Engineer: Which surface does this antibody Fv cover on its target, a DUF3081 family protein from Marinobacterium?

Target: MEHRFSVVSALKAFNRITQRGEKGAEGHVLDGVTARAEYDGYTVSMTDGRVTLYIYFHNKYKFDFERSADLDRFMETLERLSE

Starting design: VH: EVQLVESGGGLIQPGGSLRLSCVVSGFTLSKYLMSWIRQAPGKGLEWVSVILTDGETDYADSVKGRFTISRDSSQNTLYLQMNSLRAEDTAVYYCARLTFSDSAWGQGTLVTVSS VL: DIQMTQSPSPLSASVGDRVTITCQASQDILSFLNWYQQKPGKAPKLLIHDANRLQAGVPSRFSGSGSGTDFTFTISSLQPEDIATYYCQQYFSIPRTFGGGTKVEIK

The predicted pose of the binder on its target:
Amino acid sequence: MEHRFSVVSALKAFNRITQRGEKGAEGHVLDGVTARAEYDGYTVSMTDGRVTLYIYFHNKYKFDFERSADLDRFMETLERLSE
Amino acid sequence: EVQLVESGGGLIQPGGSLRLSCVVSGFTLSKYLMSWIRQAPGKGLEWVSVILTDGETDYADSVKGRFTISRDSSQNTLYLQMNSLRAEDTAVYYCARLTFSDSAWGQGTLVTVSS
Amino acid sequence: DIQMTQSPSPLSASVGDRVTITCQASQDILSFLNWYQQKPGKAPKLLIHDANRLQAGVPSRFSGSGSGTDFTFTISSLQPEDIATYYCQQYFSIPRTFGGGTKVEIK
């Protein structure tokens, strides 16, 4: 389980960004990650410009990315932000 | 301008059925999580039901199997079908669009379940 | 379901008093908490989202704080128009449950 993605950990990163990040037009930004509460009222997203993570209802999620190396870097950033 | 208008409330006997309607304007209904929330006289707010943008629904345990949330996107209308009504279902019923940083509520429609 | 416990209920205070309402969640909800004001005969109005962020147009005498399980809503100087019932609501998970409410009355 130590190698699996954690929605709870990602929500901690989201919360860190929204509470401590700088507010911009598209949400809050911290450490190059933009956190956004989507207009649908239940989806949140985080993006570094290359990778986007969406978290939905019942902790379903989706990553949108082109290269696995980009995903790896994004995951390291999220892990740091969740600590 | 965002508006939500509930209708369909009234006096009904126990075991009866009612369908509540909520006509919305100023936004596209199917693009948002939509909720029914009720408030019994002199009591607090109680979540009743939710419908998500993909049509997935959920219900409070007290109404599961008796109430059905639905929508008609072409009419921008949210519904709550209430069957097998009980005295404890007596409340003002609000339709609401609740987002992370905003809320929009109707003024409510009263449902009274009494012999 | 996440239970939200509010206190006090009810609350009586004088104009100008500092009013404090607390809300406790049955589990960690981070900062995913709203505060609503409901005046008699009206629908609830959102005052604060994300535990501490005031809605546009909400007077600065209203504030919120807390994270995790313990949250506080404060009116720094109670005004006559603040007579209402105040509710916390968590939005960490569905169903988005409400606290039992705190009715604020003027002495």

Analyst: The light chain covers a target helix from Leu11 to Gln19, while the heavy chain mainly covers the loop from Tyr39 to Tyr42 and nearby Phe57. Numbering is sequential along each chain. All structures and outcomes are computed, not measured, with each effect drawn from comparing predicted interfaces.

Engineer: What does light-chain Leu30Val + Asn52Tyr do?

Analyst: Computed binding stays about level, so neither change is kept. In CDR-L1, valine covers the target's Leu11, Lys12 and Asn15 as leucine does. In CDR-L2, tyrosine trades a hydrogen bond to target Gln19 for packing.

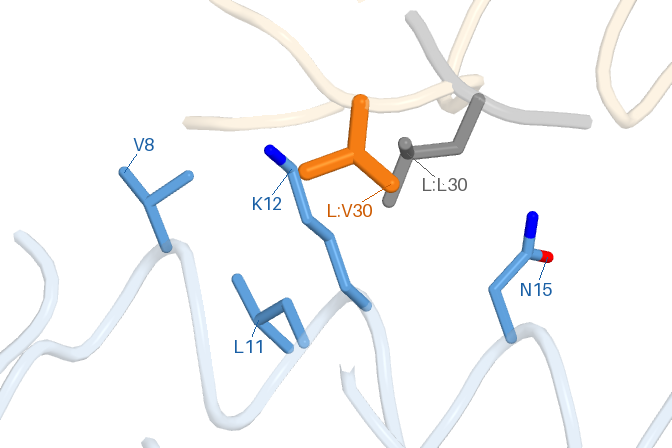
Light-chain Leu30Val (old side chain gray, new orange) beside target Leu11, Lys12 and Asn15 (blue). Dashes in these pictures mark polar contacts in a single prediction; a bond that most other predictions lack is treated as absent in the text.

Engineer: And heavy-chain Tyr32Val + Thr53Ala?

Analyst: Computed binding goes up, making this the best design so far. Val32 in CDR-H1 keeps tyrosine's contact with target Tyr39 and adds Asp40. In CDR-H2, Ala53 lacks threonine's hydroxyl but still lies against target Tyr42, hydrogen-bonding through the backbone. Smaller side chains may seat this loop better.

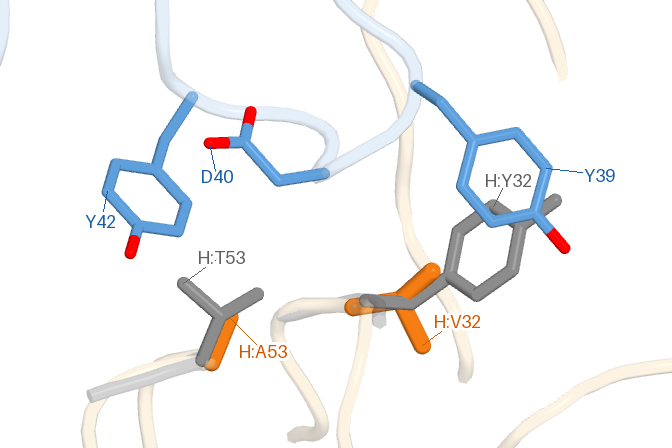
Heavy-chain Tyr32Val + Thr53Ala with target Tyr39, Asp40 and Tyr42.

Engineer: What about light-chain Tyr91Leu + Phe92Tyr, in CDR-L3?

Analyst: The pair is predicted to be helpful and is carried forward. Position 91 has no lasting target contact either way, and both rings at 92 rest against target Leu11. Heavy-chain Phe100 even loses target Thr43, so the contacts leave the gain unexplained.

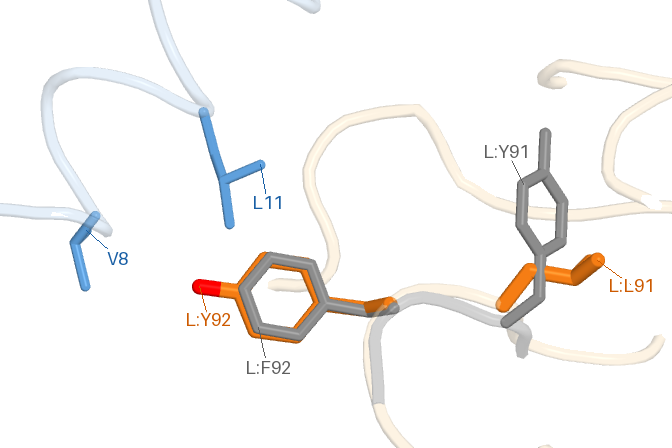
Light-chain Tyr91Leu + Phe92Tyr near target Val8 and Leu11.

Engineer: How does heavy-chain Val32Tyr + Thr99Ser + Phe100Trp fare?

Analyst: It scores below the best design so far. In CDR-H3, tryptophan keeps phenylalanine's contacts with target Ala37, Gly41, Tyr42 and Val44, adding a hydrogen bond to Gly41's backbone. Serine, lacking threonine's methyl, only grazes Gly41, while Tyr32 returns against target Tyr39 and Asp40. Lost packing or added bulk could be responsible.

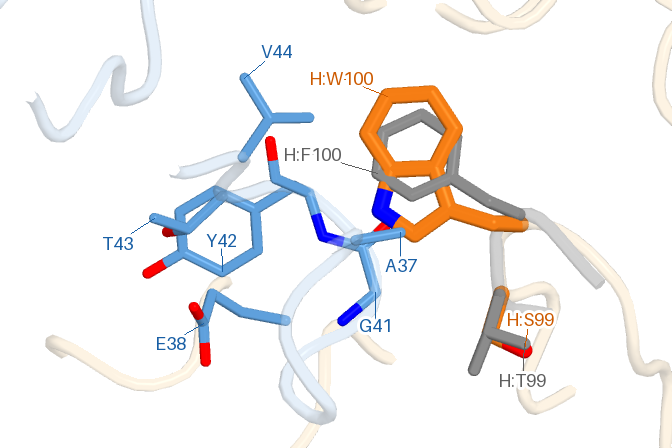
Heavy-chain Thr99Ser + Phe100Trp with target Ala37, Gly41, Tyr42 and Val44.

Engineer: What follows from heavy-chain Leu52Thr + light-chain Ser31Pro?

Analyst: Computed binding goes down sharply. Threonine in CDR-H2 retains leucine's contacts with target Tyr42 and Phe57. Proline in CDR-L1, with no hydroxyl or backbone NH, loses serine's hydrogen bonds to target Asn15 and its contact with Gln19. Neighboring bonds to Gln19 also disappear, making proline the likelier cause.

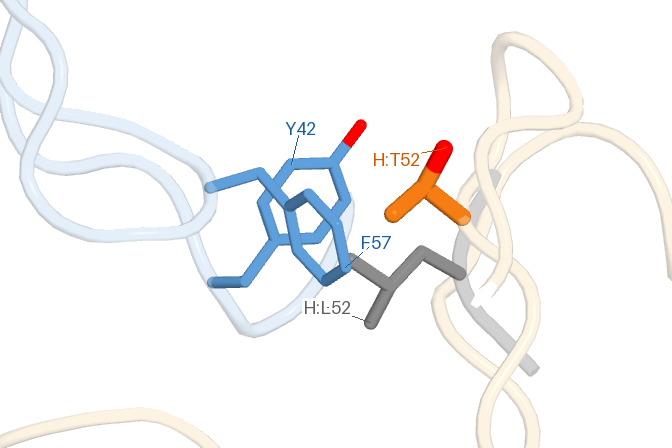
Heavy-chain Leu52Thr beside target Tyr42 and Phe57.

Engineer: And heavy-chain Leu52Phe + light-chain Tyr92Thr?

Analyst: That is expected to be a weaker binder. Phenylalanine meets the same target rings as leucine, but threonine no longer holds target Leu11. Uncovering that hydrophobic side chain may be the cost, though crowding by phenylalanine is also possible.

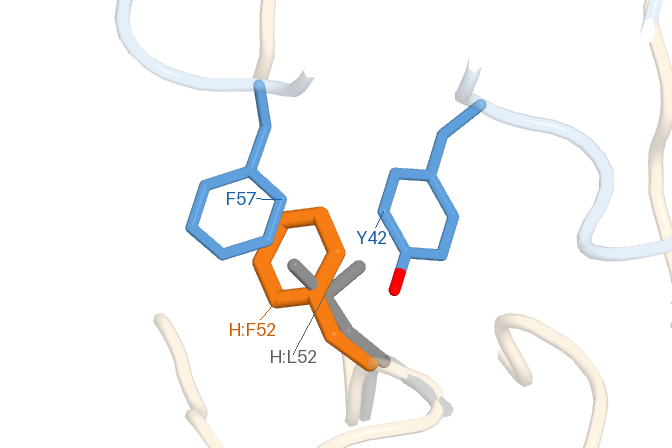
Heavy-chain Leu52Phe with target Tyr42 and Phe57.

Engineer: What does heavy-chain Glu56Met + light-chain Asn52Glu do?

Analyst: It is predicted to be harmless, and the best design so far stands. In CDR-H2, Glu56 by now only leans against target Phe57, which methionine does too, so its charge seems dispensable. Light-chain Glu52 touches target Gln19 without asparagine's hydrogen bond.

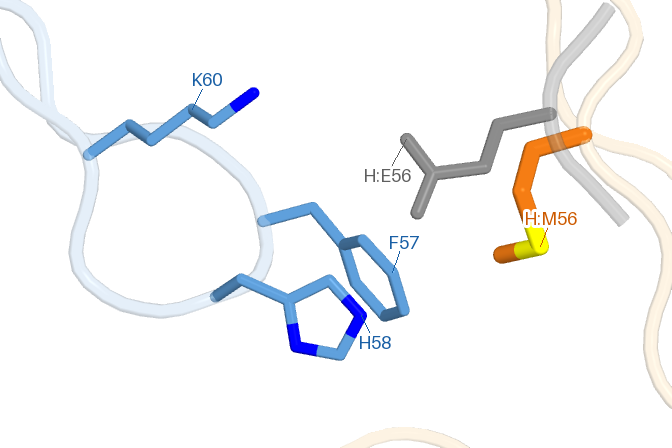
Heavy-chain Glu56Met near target Phe57, His58 and Lys60.

Engineer: How about heavy-chain Leu52Ala + light-chain Arg53Asn?

Analyst: It scores about the same and is not kept. Alanine still touches target Tyr42 and Phe57, and heavy-chain Leu33 now reaches Phe57, perhaps compensating. In CDR-L2, asparagine gives up arginine's hydrogen bond to the target's Thr18 backbone and only brushes Gln19. Neither original side chain looks essential.

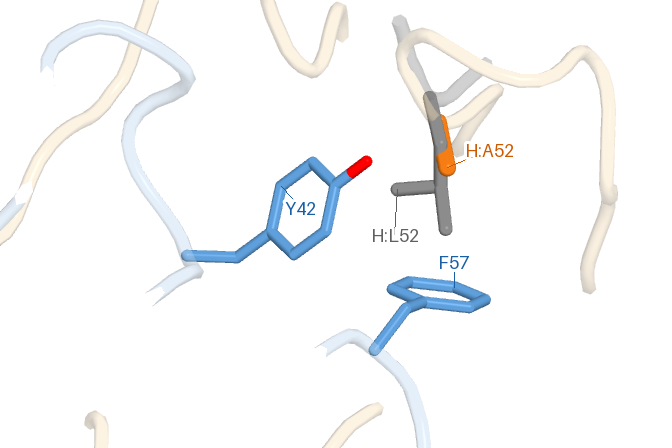
Heavy-chain Leu52Ala beside target Tyr42 and Phe57.

Engineer: What if the step is heavy-chain Phe27Trp + light-chain Arg53Phe?

Analyst: The design is less likely to bind, by the model. Tryptophan in CDR-H1 loses a faint contact with target Tyr39, and phenylalanine swaps the bond to target Thr18 for packing against Tyr61. Heavy-chain Phe100 also leaves target Gly41, suggesting that the larger rings shift the fit.

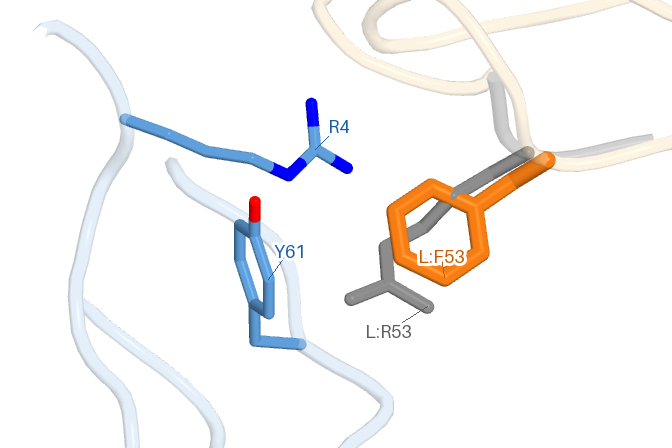
Light-chain Arg53Phe near target Arg4 and Tyr61, with the old binder laid onto the new pose.

Engineer: And heavy-chain Leu33Ile + Leu52Pro + light-chain Leu30Pro?

Analyst: Computed binding goes far down, and the antibody cannot be placed reliably, so the new contacts are unknown. Heavy-chain Leu33 in CDR-H1 normally hydrogen-bonds backbone to backbone with target Asp40 and lies against Tyr42. The other leucines cover the target's rings and helix. Isoleucine's branching or either proline could distort these loops.

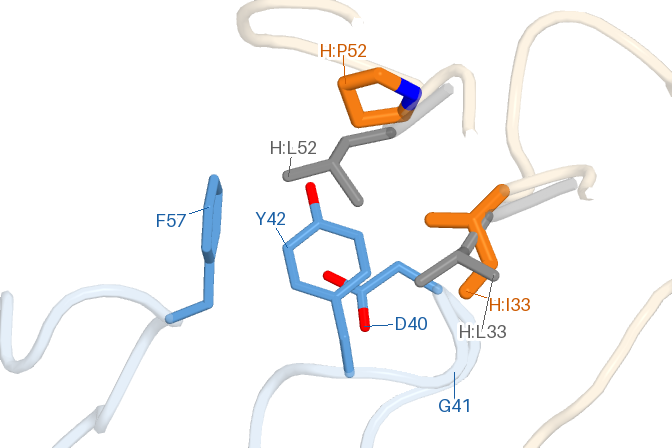
Heavy-chain Leu33Ile + Leu52Pro, laid onto the earlier design's pose, with target Asp40, Tyr42 and Phe57.

Engineer: What about heavy-chain Asp54Glu + light-chain Ser31Thr + Asn52His?

Analyst: This is expected to be a stronger binder and becomes the best design so far. In CDR-H2, the longer glutamate hydrogen-bonds to target Tyr42, which aspartate only skims. Thr31 bonds to target Asn15 and Gln19, where serine by this stage bonds only to Asn15. Histidine preserves asparagine's bond to Gln19, though light-chain Asp50 loses a backbone bond there. Better polar reach plausibly helps, but no change is isolated.

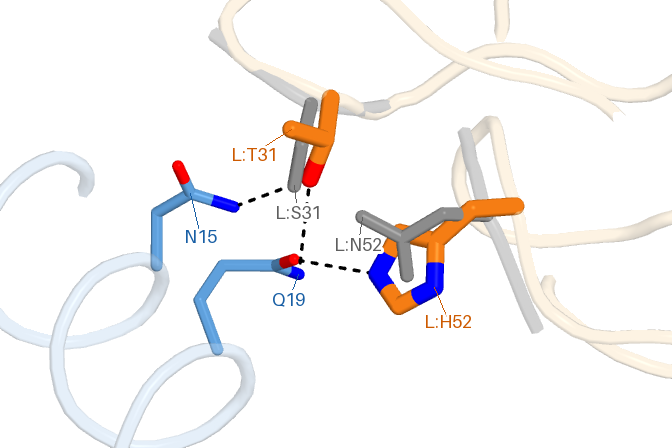
Light-chain Ser31Thr + Asn52His with target Asn15 and Gln19.

Engineer: How does heavy-chain Thr28Ala + light-chain Thr31Ile compare?

Analyst: It scores far below that design. Alanine in CDR-H1 loses only a marginal contact with target Tyr39. Isoleucine touches target Asn15 and Gln19, but its side chain cannot hydrogen-bond, and light-chain Asp50 and His52 lose their bonds to Gln19 too. Leaving those amides without partners probably explains the drop.

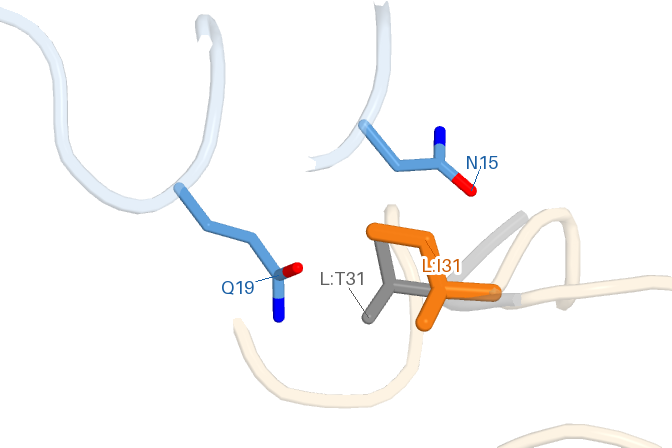
Light-chain Thr31Ile against target Asn15 and Gln19.

Engineer: And heavy-chain Glu56Asp + light-chain Arg53Pro + Ile94Leu?

Analyst: These are predicted to be very harmful together. The shorter aspartate leaves target Phe57 and scarcely reaches Lys60, while Leu94 in CDR-L3 keeps isoleucine's contact with Phe57. Proline loses the bond to target Thr18, and light-chain Thr31 parts from Gln19. Since the Thr18 bond seemed expendable earlier, loop distortion or less cover on Phe57 is likelier.

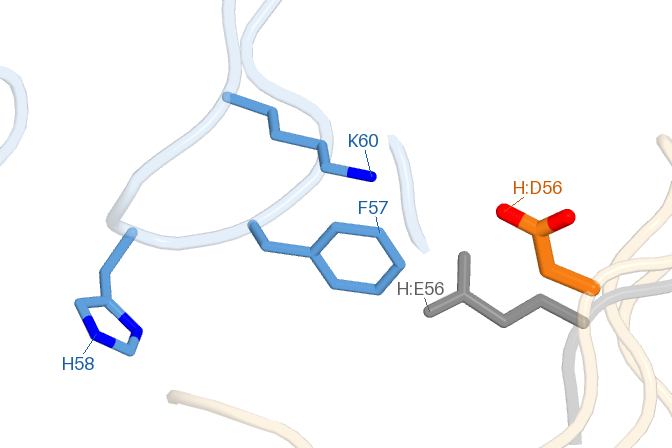
Heavy-chain Glu56Asp near target Phe57, His58 and Lys60.

Engineer: What does heavy-chain Thr28Tyr + Leu33His do?

Analyst: The design is much less likely to bind, by the model, and no dependable binding arrangement emerges. Thr28 is peripheral, whereas Leu33 grips target Asp40 and Tyr42. A polar ring may fit poorly there, although tyrosine could contribute.

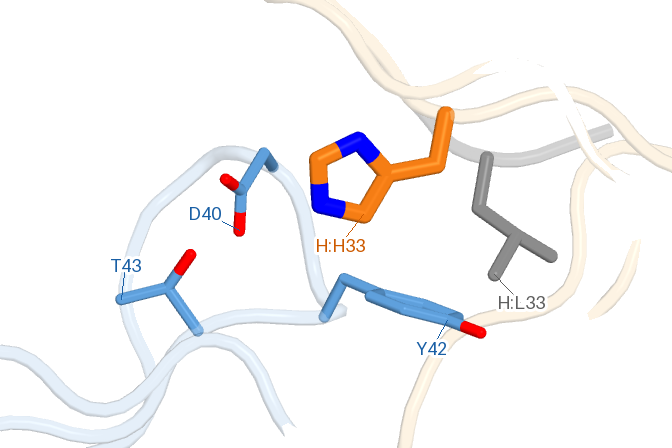
Heavy-chain Leu33His beside target Asp40, Tyr42 and Thr43.

Engineer: And light-chain Leu30Phe + His52Asn?

Analyst: Computed binding goes down. Phenylalanine keeps target Leu11 and Lys12 but trades Asn15 for Val8. Asparagine bonds to target Gln19 as histidine does, while light-chain Thr31 loses its bond there. The bulkier ring may displace CDR-L1, or histidine may simply suit the site better.

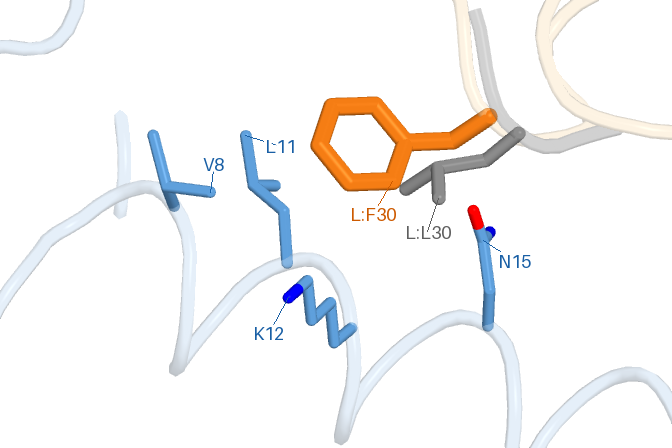
Light-chain Leu30Phe with target Val8, Leu11, Lys12 and Asn15.

Engineer: Which design comes out best overall?

Analyst: The one combining heavy-chain Tyr32Val + Thr53Ala + Asp54Glu with light-chain Ser31Thr + Asn52His + Tyr91Leu + Phe92Tyr. It scores far above the start, with a confidently predicted interface.

Final design: VH: EVQLVESGGGLIQPGGSLRLSCVVSGFTLSKVLMSWIRQAPGKGLEWVSVILAEGETDYADSVKGRFTISRDSSQNTLYLQMNSLRAEDTAVYYCARLTFSDSAWGQGTLVTVSS VL: DIQMTQSPSPLSASVGDRVTITCQASQDILTFLNWYQQKPGKAPKLLIHDAHRLQAGVPSRFSGSGSGTDFTFTISSLQPEDIATYYCQQLYSIPRTFGGGTKVEIK

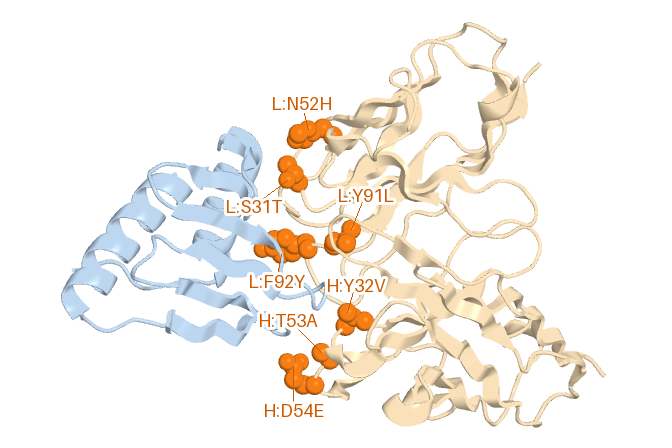
The whole final complex, with the target pale blue, the binder pale orange and changed side chains as orange spheres.

Engineer: So what does this target want from a binder?

Analyst: Around the target's loop from Tyr39 to Tyr42, the predictions favor heavy-chain Leu33 and Phe100, compact residues at 32 and 53, and glutamate at 54 for hydrogen bonding. For target Phe57, they favor nonpolar cover from light-chain Ile94 and a long side chain at heavy-chain 56.

Along the helix, they favor an aliphatic residue at light-chain 30 and a ring at 92 against target Leu11. They also favor a small hydroxyl-bearing residue at light-chain 31, supported by Asp50, to pair with target Asn15 and Gln19. Position 52 on each chain is more forgiving.

They disfavor prolines at the loop positions tried, a hydrophobic residue at light-chain 31, and replacing heavy-chain Leu33, though each was tried only alongside other changes.